Designing a nanobody against the 5'(3')-deoxyribonucleotidase of Bacillus phage SPbeta

The nanobody covers a patch of helices and loops on this phage deoxyribonucleotidase, where exposed tyrosines, a proline and a phenylalanine lie among acidic and polar side chains. All structures and binding outcomes here are computed, and none has been measured.

Target sequence: MKKVIAIDMDQVLADLLSDWVAYINTYDDPFLKEKDILCWDIKKYTNTNNNVYRHLDYDLFRNLNVIEGSQRVTKELMKKYEVYVVTTATNHPDSLKAKLEWLTEYFPFIPHSNVVLCGNKNIIKADIMIDDGIHNLESFEGMKILFDAPHNRNENRFIRVMNWEEIERKLL

Starting binder: EVQLVESGGGLVQPGGSLTLSCAASGFTFSDFAMAWYRQAPGKKRELVAGISRDGNTNYMDSVKGRFTISRDNAKNSVYLQMNSLRAEDTAVYYCATAIKYYRRGRRQFEELWGQGTLVTVSS

Computed backbone of the complex, before any changes:
């Protein structure tokens, strides 16, 4: 039986941080720079009292850029592994439709039955997890791969990959 | 055509005051945050003050209490009232924004900058 890989969407397949920063700079706070964000509590790095999480809507998620190499390498991974996309979308209901439509457009080779939309990833069973979120990796039992992002660069407890080419070398 | 046009710069003595104005055209001004930046000779461009579409303001520490940003959506204009000016406030001041629009169904972002207005604080 093939080993199972759980792959995060946000900041692993889709570049959420760049667009979220762009929306904040457009509407709320013109000071924010992506490189200065050191954790997912992005509000800490803003000068605005506005609810910056309101930008995590259909329009933002539907238009995210694909992270370089993710389409090609994921397709190759599917030849050797059972691949699931596991994403936390329940906190932003408008994101559910956008994420499914986005995956259909850019990752049409992943069946919808292999997409998991959940609130908490700690119940997910897989052999390998690829995620940018330290919290998700801490609770996972299996091979943990930390996908490099500005908000996790001080973390040294996990196997780190800088891009999808490194995933290719490590898993294929 | 999308434009930002600054005015109001000039020569002023230390302790003096100036009001900078920035007139916007070609986009829905009330939808977007506006900012004033400045660049002194040999320095990086730095953000001075910002105002959200909802009117919430923020300032760099060195100008807090001396400068006031405001907007008038009916006139498509943003202002910077500069009081208690110091020699270190000497710079070219730029009005700036980032706008969002759609082109052929795809979301686009564009930074807009004015040409700048020189403020010189000198005795």
């Amino acid at each position: 039986m093939k080993k199972v890989i759980a792959i995060d969407m946000d900041q692993v397949l889709a570049d959420l941080l760049s667009d979220w920063v762009a929306y904040i700079n457009t509407y709320d706070d013109p000071f924010l720079k992506e490189k200065d964000i050191l954790c997912w509590d992005i509000k800490k790095y803003t000068n605005t009292n506005n609810n910056v999480y309101r930008h995590l809507d259909y329009d933002l998620f539907r238009n995210l850029n694909v992270i370089e190499g993710s389409q090609r390498v994921t397709k190759e991974l599917m030849k050797k592994y059972e691949v699931y996309v596991v994403t936390t979308a329940t906190n932003h209901p408008d994101s559910l439709k956008a994420k499914l439509e986005w995956l259909t457009e850019y990752f049409p080779f992943i069946p919808h039955s292999n997409v998991v939309l959940c609130g908490n990833k700690n119940i997910i069973k897989a052999d390998i997890m690829i995620d940018d979120g330290i919290h998700n990796l801490e609770s996972f039992e299996g091979m943990k791969i930390l996908f490099d992002a500005p908000h996790n660069r001080n973390e040294n407890r996990f196997i780190r990959v800088m891009n999808w080419e490194e995933i290719e070398r490590k898993l294929l | 055509e999308v434009q930002l046009v600054e005015s109001g710069g000039g020569l002023v003595q230390p302790g003096g005051s100036l009001t900078l104005s920035c007139a916007a055209s070609g986009f829905t001004f009330s939808d977007f945050a506006m900012a004033w930046y400045r660049q002194a000779p040999g320095k990086k461009r730095e953000l001075v003050a910002g105002i959200s579409r909802d009117g919430n303001t923020n300032y760099m520490d060195s100008v807090k209490g001396r400068f006031t940003i405001s907007r008038d959506n009916a006139k498509n204009s943003v202002y910077l009232q500069m009081n208690s000016l110091r020699a270190e406030d000497t710079a070219v001041y730029y009005c700036a924004t980032a706008i969002k629009y759609y082109r052929r169904g795809r979301r686009q972002f564009e930074e807009l900058w004015g040409q700048g207005t020189l403020v010189t604080v000198s005795s």

Each round changes the best design so far. Changes are always to the binder, whose binding loops are CDR1, CDR2 and CDR3.

1. In CDR1, A33 makes a backbone hydrogen bond with target T26 and rests against Y27. In CDR3, R107 forms a salt bridge with target D19 and hydrogen bonds with Y23 and the backbone of D59 and N63. Does A33→Y + R107→L send predicted binding up or down, or leave it flat? Far down. The binder cannot be placed reliably. Crowding at position 33 or the loss of arginine's polar contacts could each be responsible.

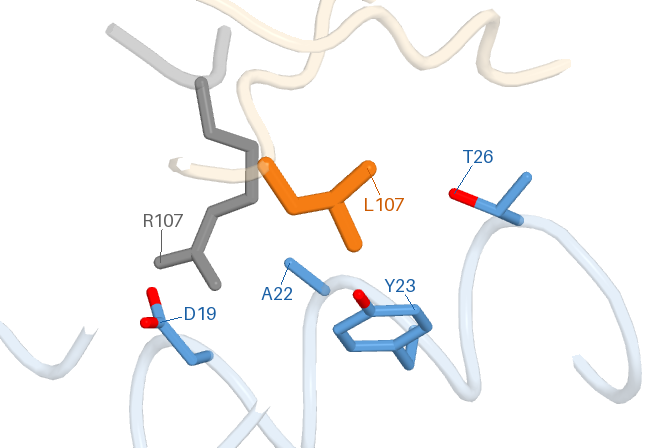
R107→L near target D19, A22, Y23 and T26, with the old binder laid onto the new pose, the old side chain gray, the new one orange and target residues blue. These views use one predicted model apiece and draw its polar contacts as dashes; the discussion ignores those that don't recur across predictions.

2. R53 in CDR2 lies against target Y27, and their backbones share a hydrogen bond. Is R53→L a predicted gain, loss or neutral change? A gain, and it is carried forward. Leucine keeps both contacts, suggesting that this spot needs nonpolar surface more than charge. Binder N56 shifts its hydrogen bond from target N50 to N49, and binder K100 loses one to target Y27.

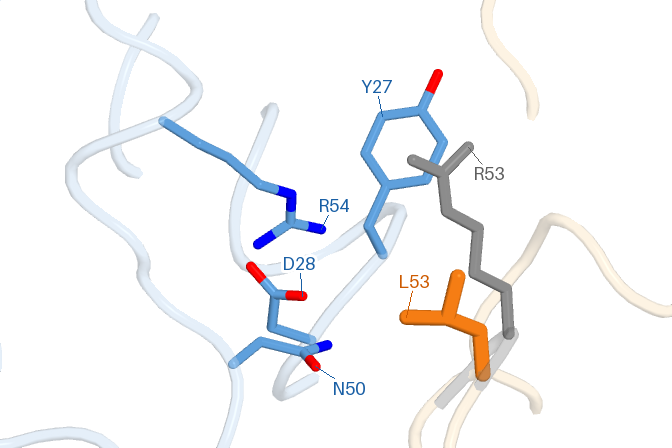
R53→L beside target Y27, D28, N50 and R54.

3. In CDR2, S52 meets target D28, and N58 meets target F31 and N47. K100 in CDR3 lies along target Y23 and pairs with D59. Would S52→Y + N58→Y + K100→M be expected to mature affinity? No, predicted affinity erodes badly. No dependable complex emerges. The tyrosines may be too large for their places, but no change is tested alone.

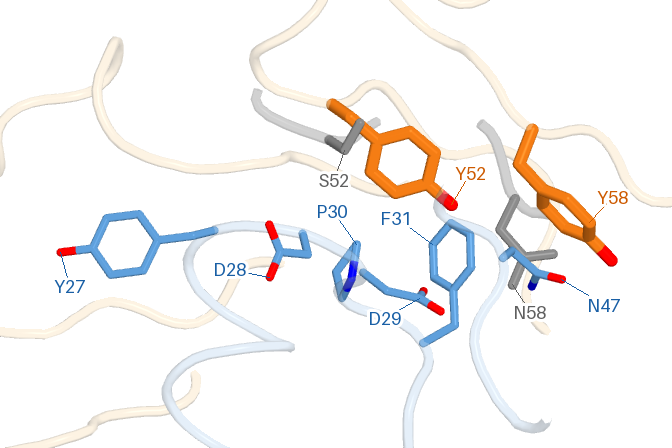
S52→Y + N58→Y with target D28, P30, F31 and N47.

4. F32 in CDR1 covers target T26 and Y27, S52 adjoins target D28, and R106 in CDR3 forms a salt bridge with target E105. Is modelled binding up, down or flat with F32→E + S52→L + R106→Q? Sharply down. The new contacts are too uncertain to read. Replacing a ring with a negative charge near an acidic surface is a plausible cost, as is enlarging the serine.

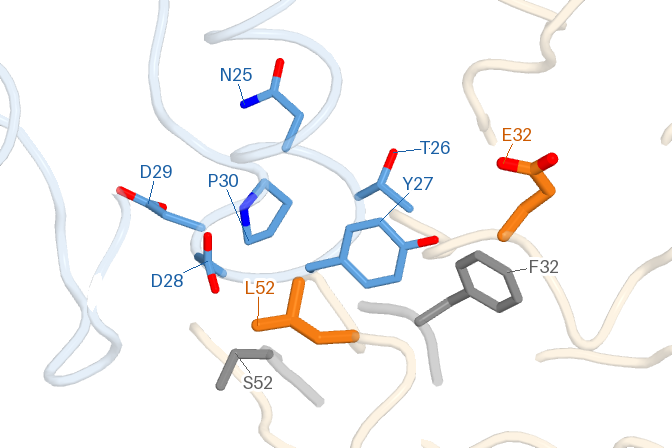
S52→L + F32→E along the target stretch from N25 to P30.

5. G50 in CDR2 grazes target P30 and F31, N58 meets target F31 and N47, and R107 engages target D19, Y23 and N63. Does G50→L + N58→Y + R107→W count as a gain, a loss or neutral? A large predicted loss. The binder has no clear placement. All the changes add bulk, and tryptophan cannot replace the salt bridge to target D19, so several causes are possible.

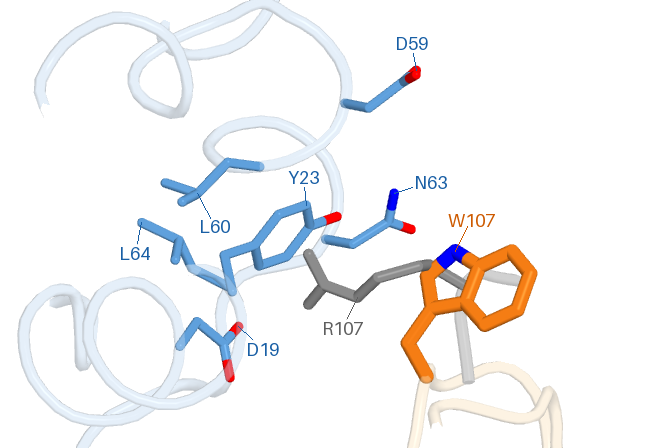
R107→W among target D19, Y23, D59 and N63.

6. F32 rests on target T26 and Y27, while K100 contacts target Y23 and D59. Would F32→Y + K100→L be an affinity-maturing change? No, computed affinity falls steeply in this design. There is no trustworthy arrangement to inspect, so contacts cannot explain the drop.

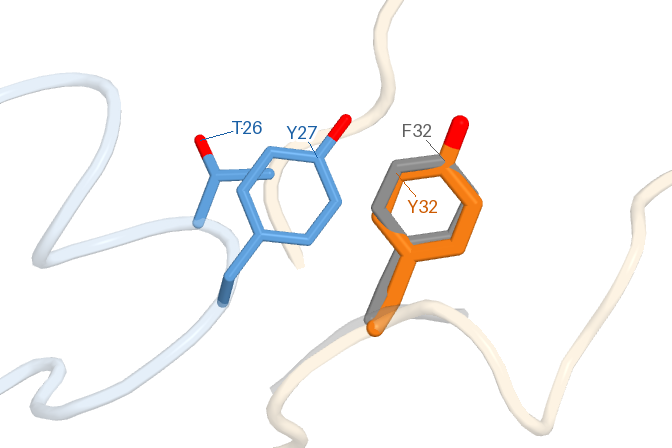
F32→Y next to target T26 and Y27.

7. L53 holds target Y27 through close contact and a backbone hydrogen bond, and A98 in CDR3 only brushes target T26. With L53→Y + A98→T, does predicted binding go up, go down or stay flat? Up, and both changes are kept. The new residues make the same contacts as the old. Nearby, binder D54 gains a hydrogen bond to target N50 as binder N56 leaves target N49. A ring may suit the surface of target Y27, though the credit cannot be divided between the changes.

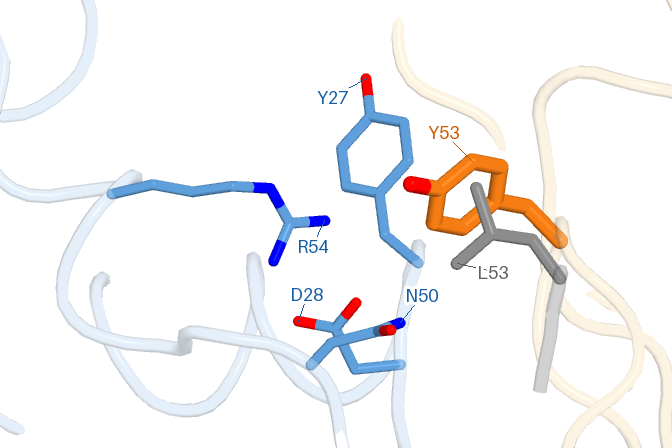
L53→Y with target Y27, D28, N50 and R54.

8. T98 just reaches target T26, and K100 lies across target Y23 and Y27 while pairing with D59. Is T98→K + K100→P a gain, a loss or neutral for modelled binding? A loss. K98 settles against target T26, but P100 only skims T26 and Y27. Binder Y53 loses its packing with target Y27, and the hydrogen bonds from binder D54 and Y102 disappear, although binder R107 picks up a salt bridge with target D59. Proline probably covers the tyrosines poorly and may reshape the loop.

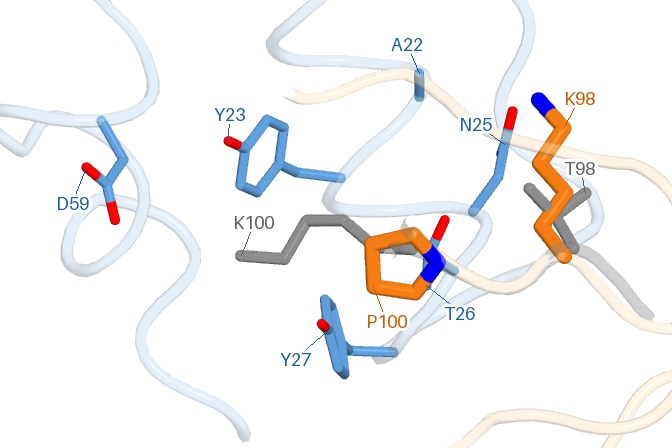
K100→P + T98→K near target Y23, T26, Y27 and D59.

9. A33 is tucked against target T26, Y27 and P30, T98 grazes target T26, and F109 in CDR3 covers target A22 and Y23. Would A33→Y + T98→A + F109→K mature affinity? No, it is predicted to erode it severely. The modelled complex is unreliable. Likely suspects are bulk at position 33 and a charge replacing the ring that lay on the target helix.

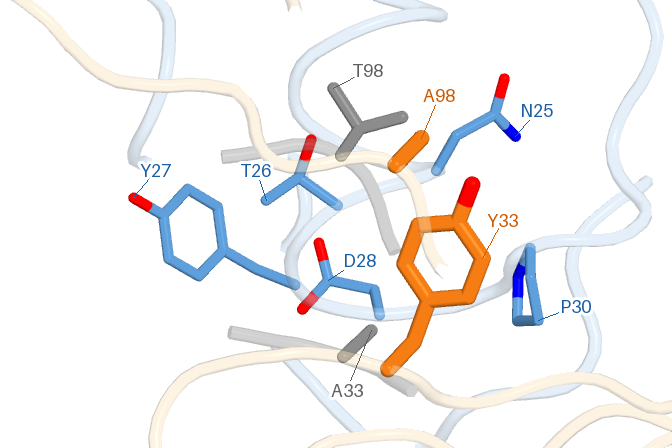
A33→Y + T98→A beside target T26, Y27 and P30.

10. S52 sits against target D28, and D54 in CDR2 hydrogen-bonds to target N50. Up, down or flat: how does S52→T + D54→T affect predicted binding? Far down. Both threonines keep those contacts, and binder Y53 gains a hydrogen bond to target R54. However, the binder's framework residue L47 parts from target P30, and binder R107 no longer rests on target Y23. The branched side chains may tilt the binder, though the contacts hardly explain so large a drop.

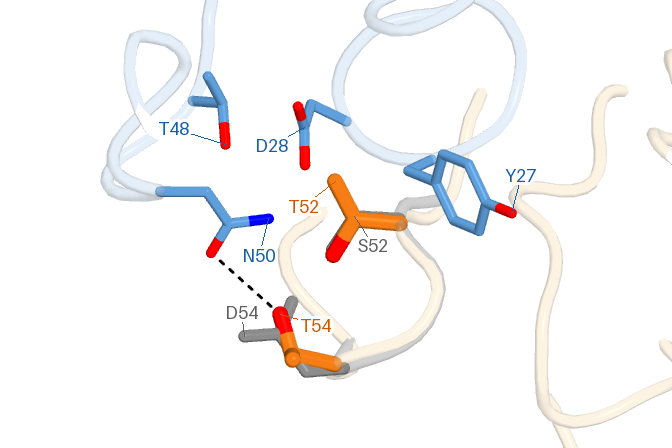
S52→T + D54→T with target Y27, D28, T48 and N50.

11. N58 lies against target F31 and N47, with hydrogen bonds to D29 and the N47 backbone. Should N58→K be called a gain, a loss or neutral? Neutral in the prediction, so asparagine stays. Lysine still touches target F31 and N47 and trades the hydrogen bonds for a salt bridge with D29, apparently an even exchange.

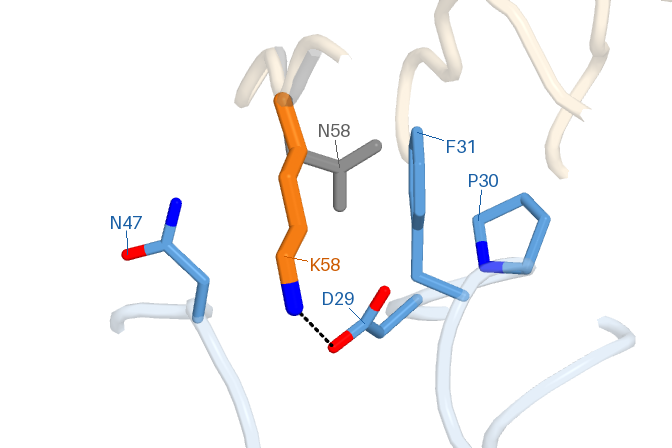
N58→K among target D29, P30, F31 and N47.

12. K100 spans target Y23 and Y27 and forms a salt bridge with D59. Would K100→Y alone count as affinity maturation? No, expected affinity drops greatly. The binder's position becomes uncertain. A broad, rigid ring may not fit where the flexible lysine lay against the target tyrosines.

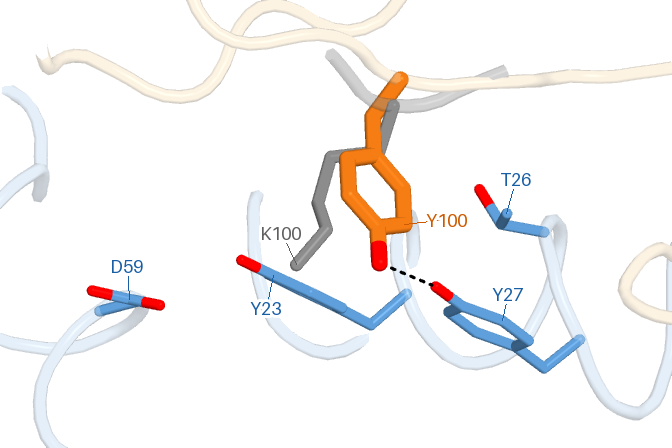
K100→Y near target Y23, T26, Y27 and D59.

13. A33 bonds to the backbone of target T26 and nestles against Y27 and P30. Does A33→W leave computed binding up, down or flat? Down, by a wide margin. No credible binding arrangement is found. A backbone hydrogen bond requires close approach, which probably leaves no room for tryptophan. The variants carrying tyrosine here fit that reading.

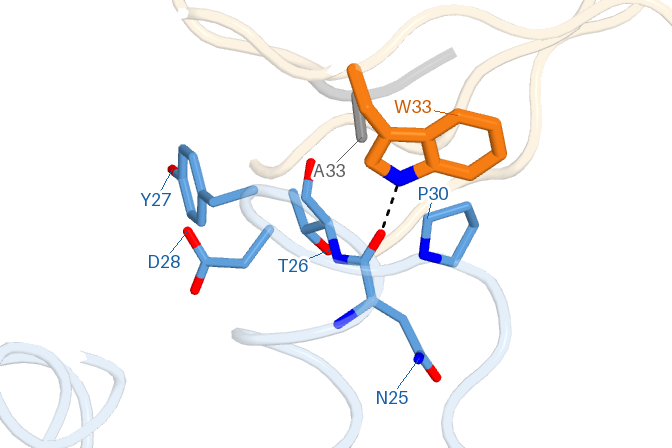
A33→W with target T26, Y27, D28 and P30.

14. F32 touches target T26 and Y27, K100 contacts target Y23, Y27 and D59, and Q108 in CDR3 has no lasting contact with the target. Is F32→Y + K100→L + Q108→I a gain, a loss or neutral? A slight predicted gain, and all three are kept. Y32 retains the old ring's contacts, L100 covers target Y23 and Y27, and I108 still lacks a steady partner. The salt bridges from binder positions 100 and 106 go, as does binder Y102's hydrogen bond to target D59, so these appear dispensable. The first two changes fare badly in round 6, which suggests that they depend on I108, on the intervening Y53 and T98, or on both.

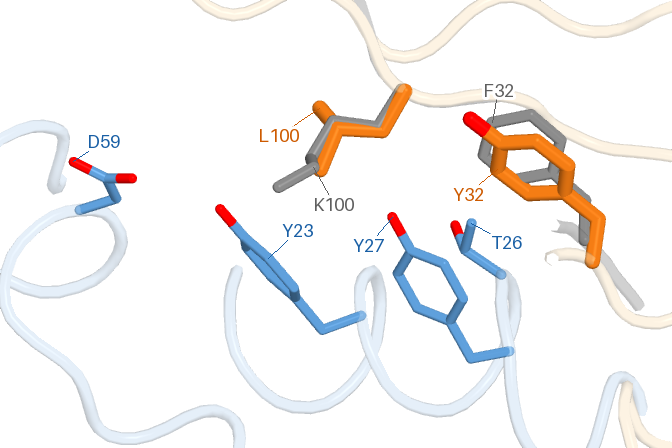
K100→L + F32→Y beside target Y23, T26, Y27 and D59.

15. G50 lightly contacts target P30 and F31, and L100 rests on target Y23 and Y27. Would G50→L + L100→I mature affinity? No, modelled affinity is far weaker. The binder cannot be positioned with confidence. Either a side chain at position 50 or branching nearer the backbone at position 100 could disturb the fit.

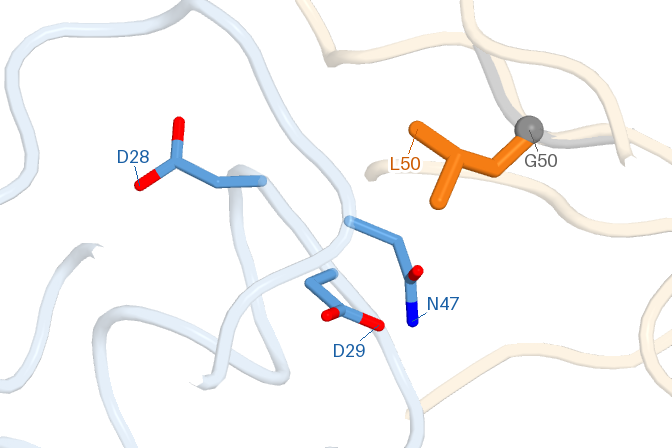
G50→L near target D28, D29 and N47, with the old binder laid onto the new pose.

16. G50 skims target P30 and F31, and D54 hydrogen-bonds to target N50. Is predicted binding up, down or flat after G50→L + D54→R? Far down. L50 presses on target D29, P30 and F31, while the new arginine loses the hydrogen bond and lies near the target's own positive R54. Binder A33, S52 and Y53 gain contacts, but binder L47, T57 and N58 lose theirs with target P30, N47 and F31, respectively. Charge repulsion and wedging by leucine may both contribute.

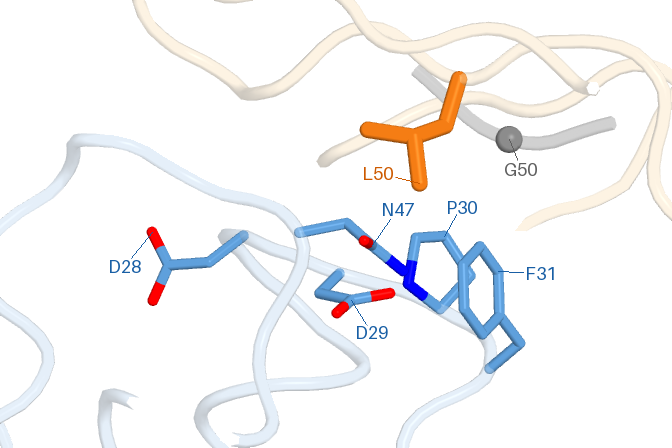
G50→L with target D28, D29, P30, F31 and N47.

The best design overall comes from round 14 and is predicted to bind far better than the start. It carries F32→Y + R53→Y + A98→T + K100→L + Q108→I, and its interface is modelled with moderate confidence.

Final binder: EVQLVESGGGLVQPGGSLTLSCAASGFTFSDYAMAWYRQAPGKKRELVAGISYDGNTNYMDSVKGRFTISRDNAKNSVYLQMNSLRAEDTAVYYCATTILYYRRGRRIFEELWGQGTLVTVSS

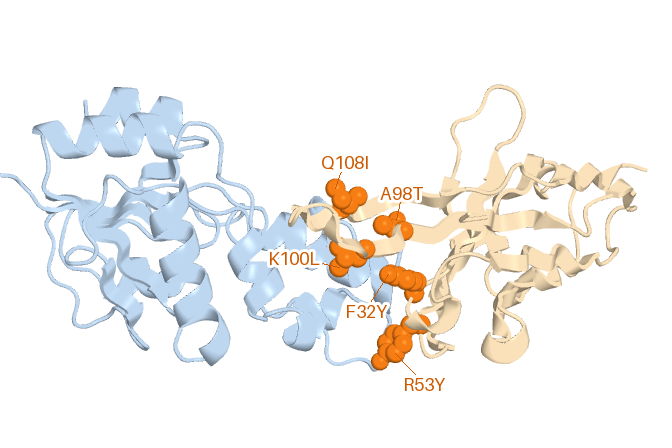
The whole final complex, with the target pale blue, the binder pale orange and side chains that differ from the start as orange spheres.

The predictions favor a binder that covers target Y23, T26 and Y27 with aromatic and nonpolar side chains: rings at binder positions 32 and 109, tyrosine or leucine at 53, and lysine or, in a suitable background, leucine at 100. Binder A33 and Y53 secure this patch through backbone hydrogen bonds. On one side, binder R107 pairs with target D19, although neither it nor F109 is ever changed alone. On the other, binder A35 and L47 meet target P30, binder D54 bonds to target N50, and asparagine or lysine serves at binder position 58.

The predictions also favor keeping binder A33, G50 and S52 small, with the clearest evidence at 33, since the others are enlarged only alongside further changes. They argue against tyrosine at 100 and, less directly, against proline there or a positive charge facing target R54. Throughout, a close fit appears to matter more than extra salt bridges.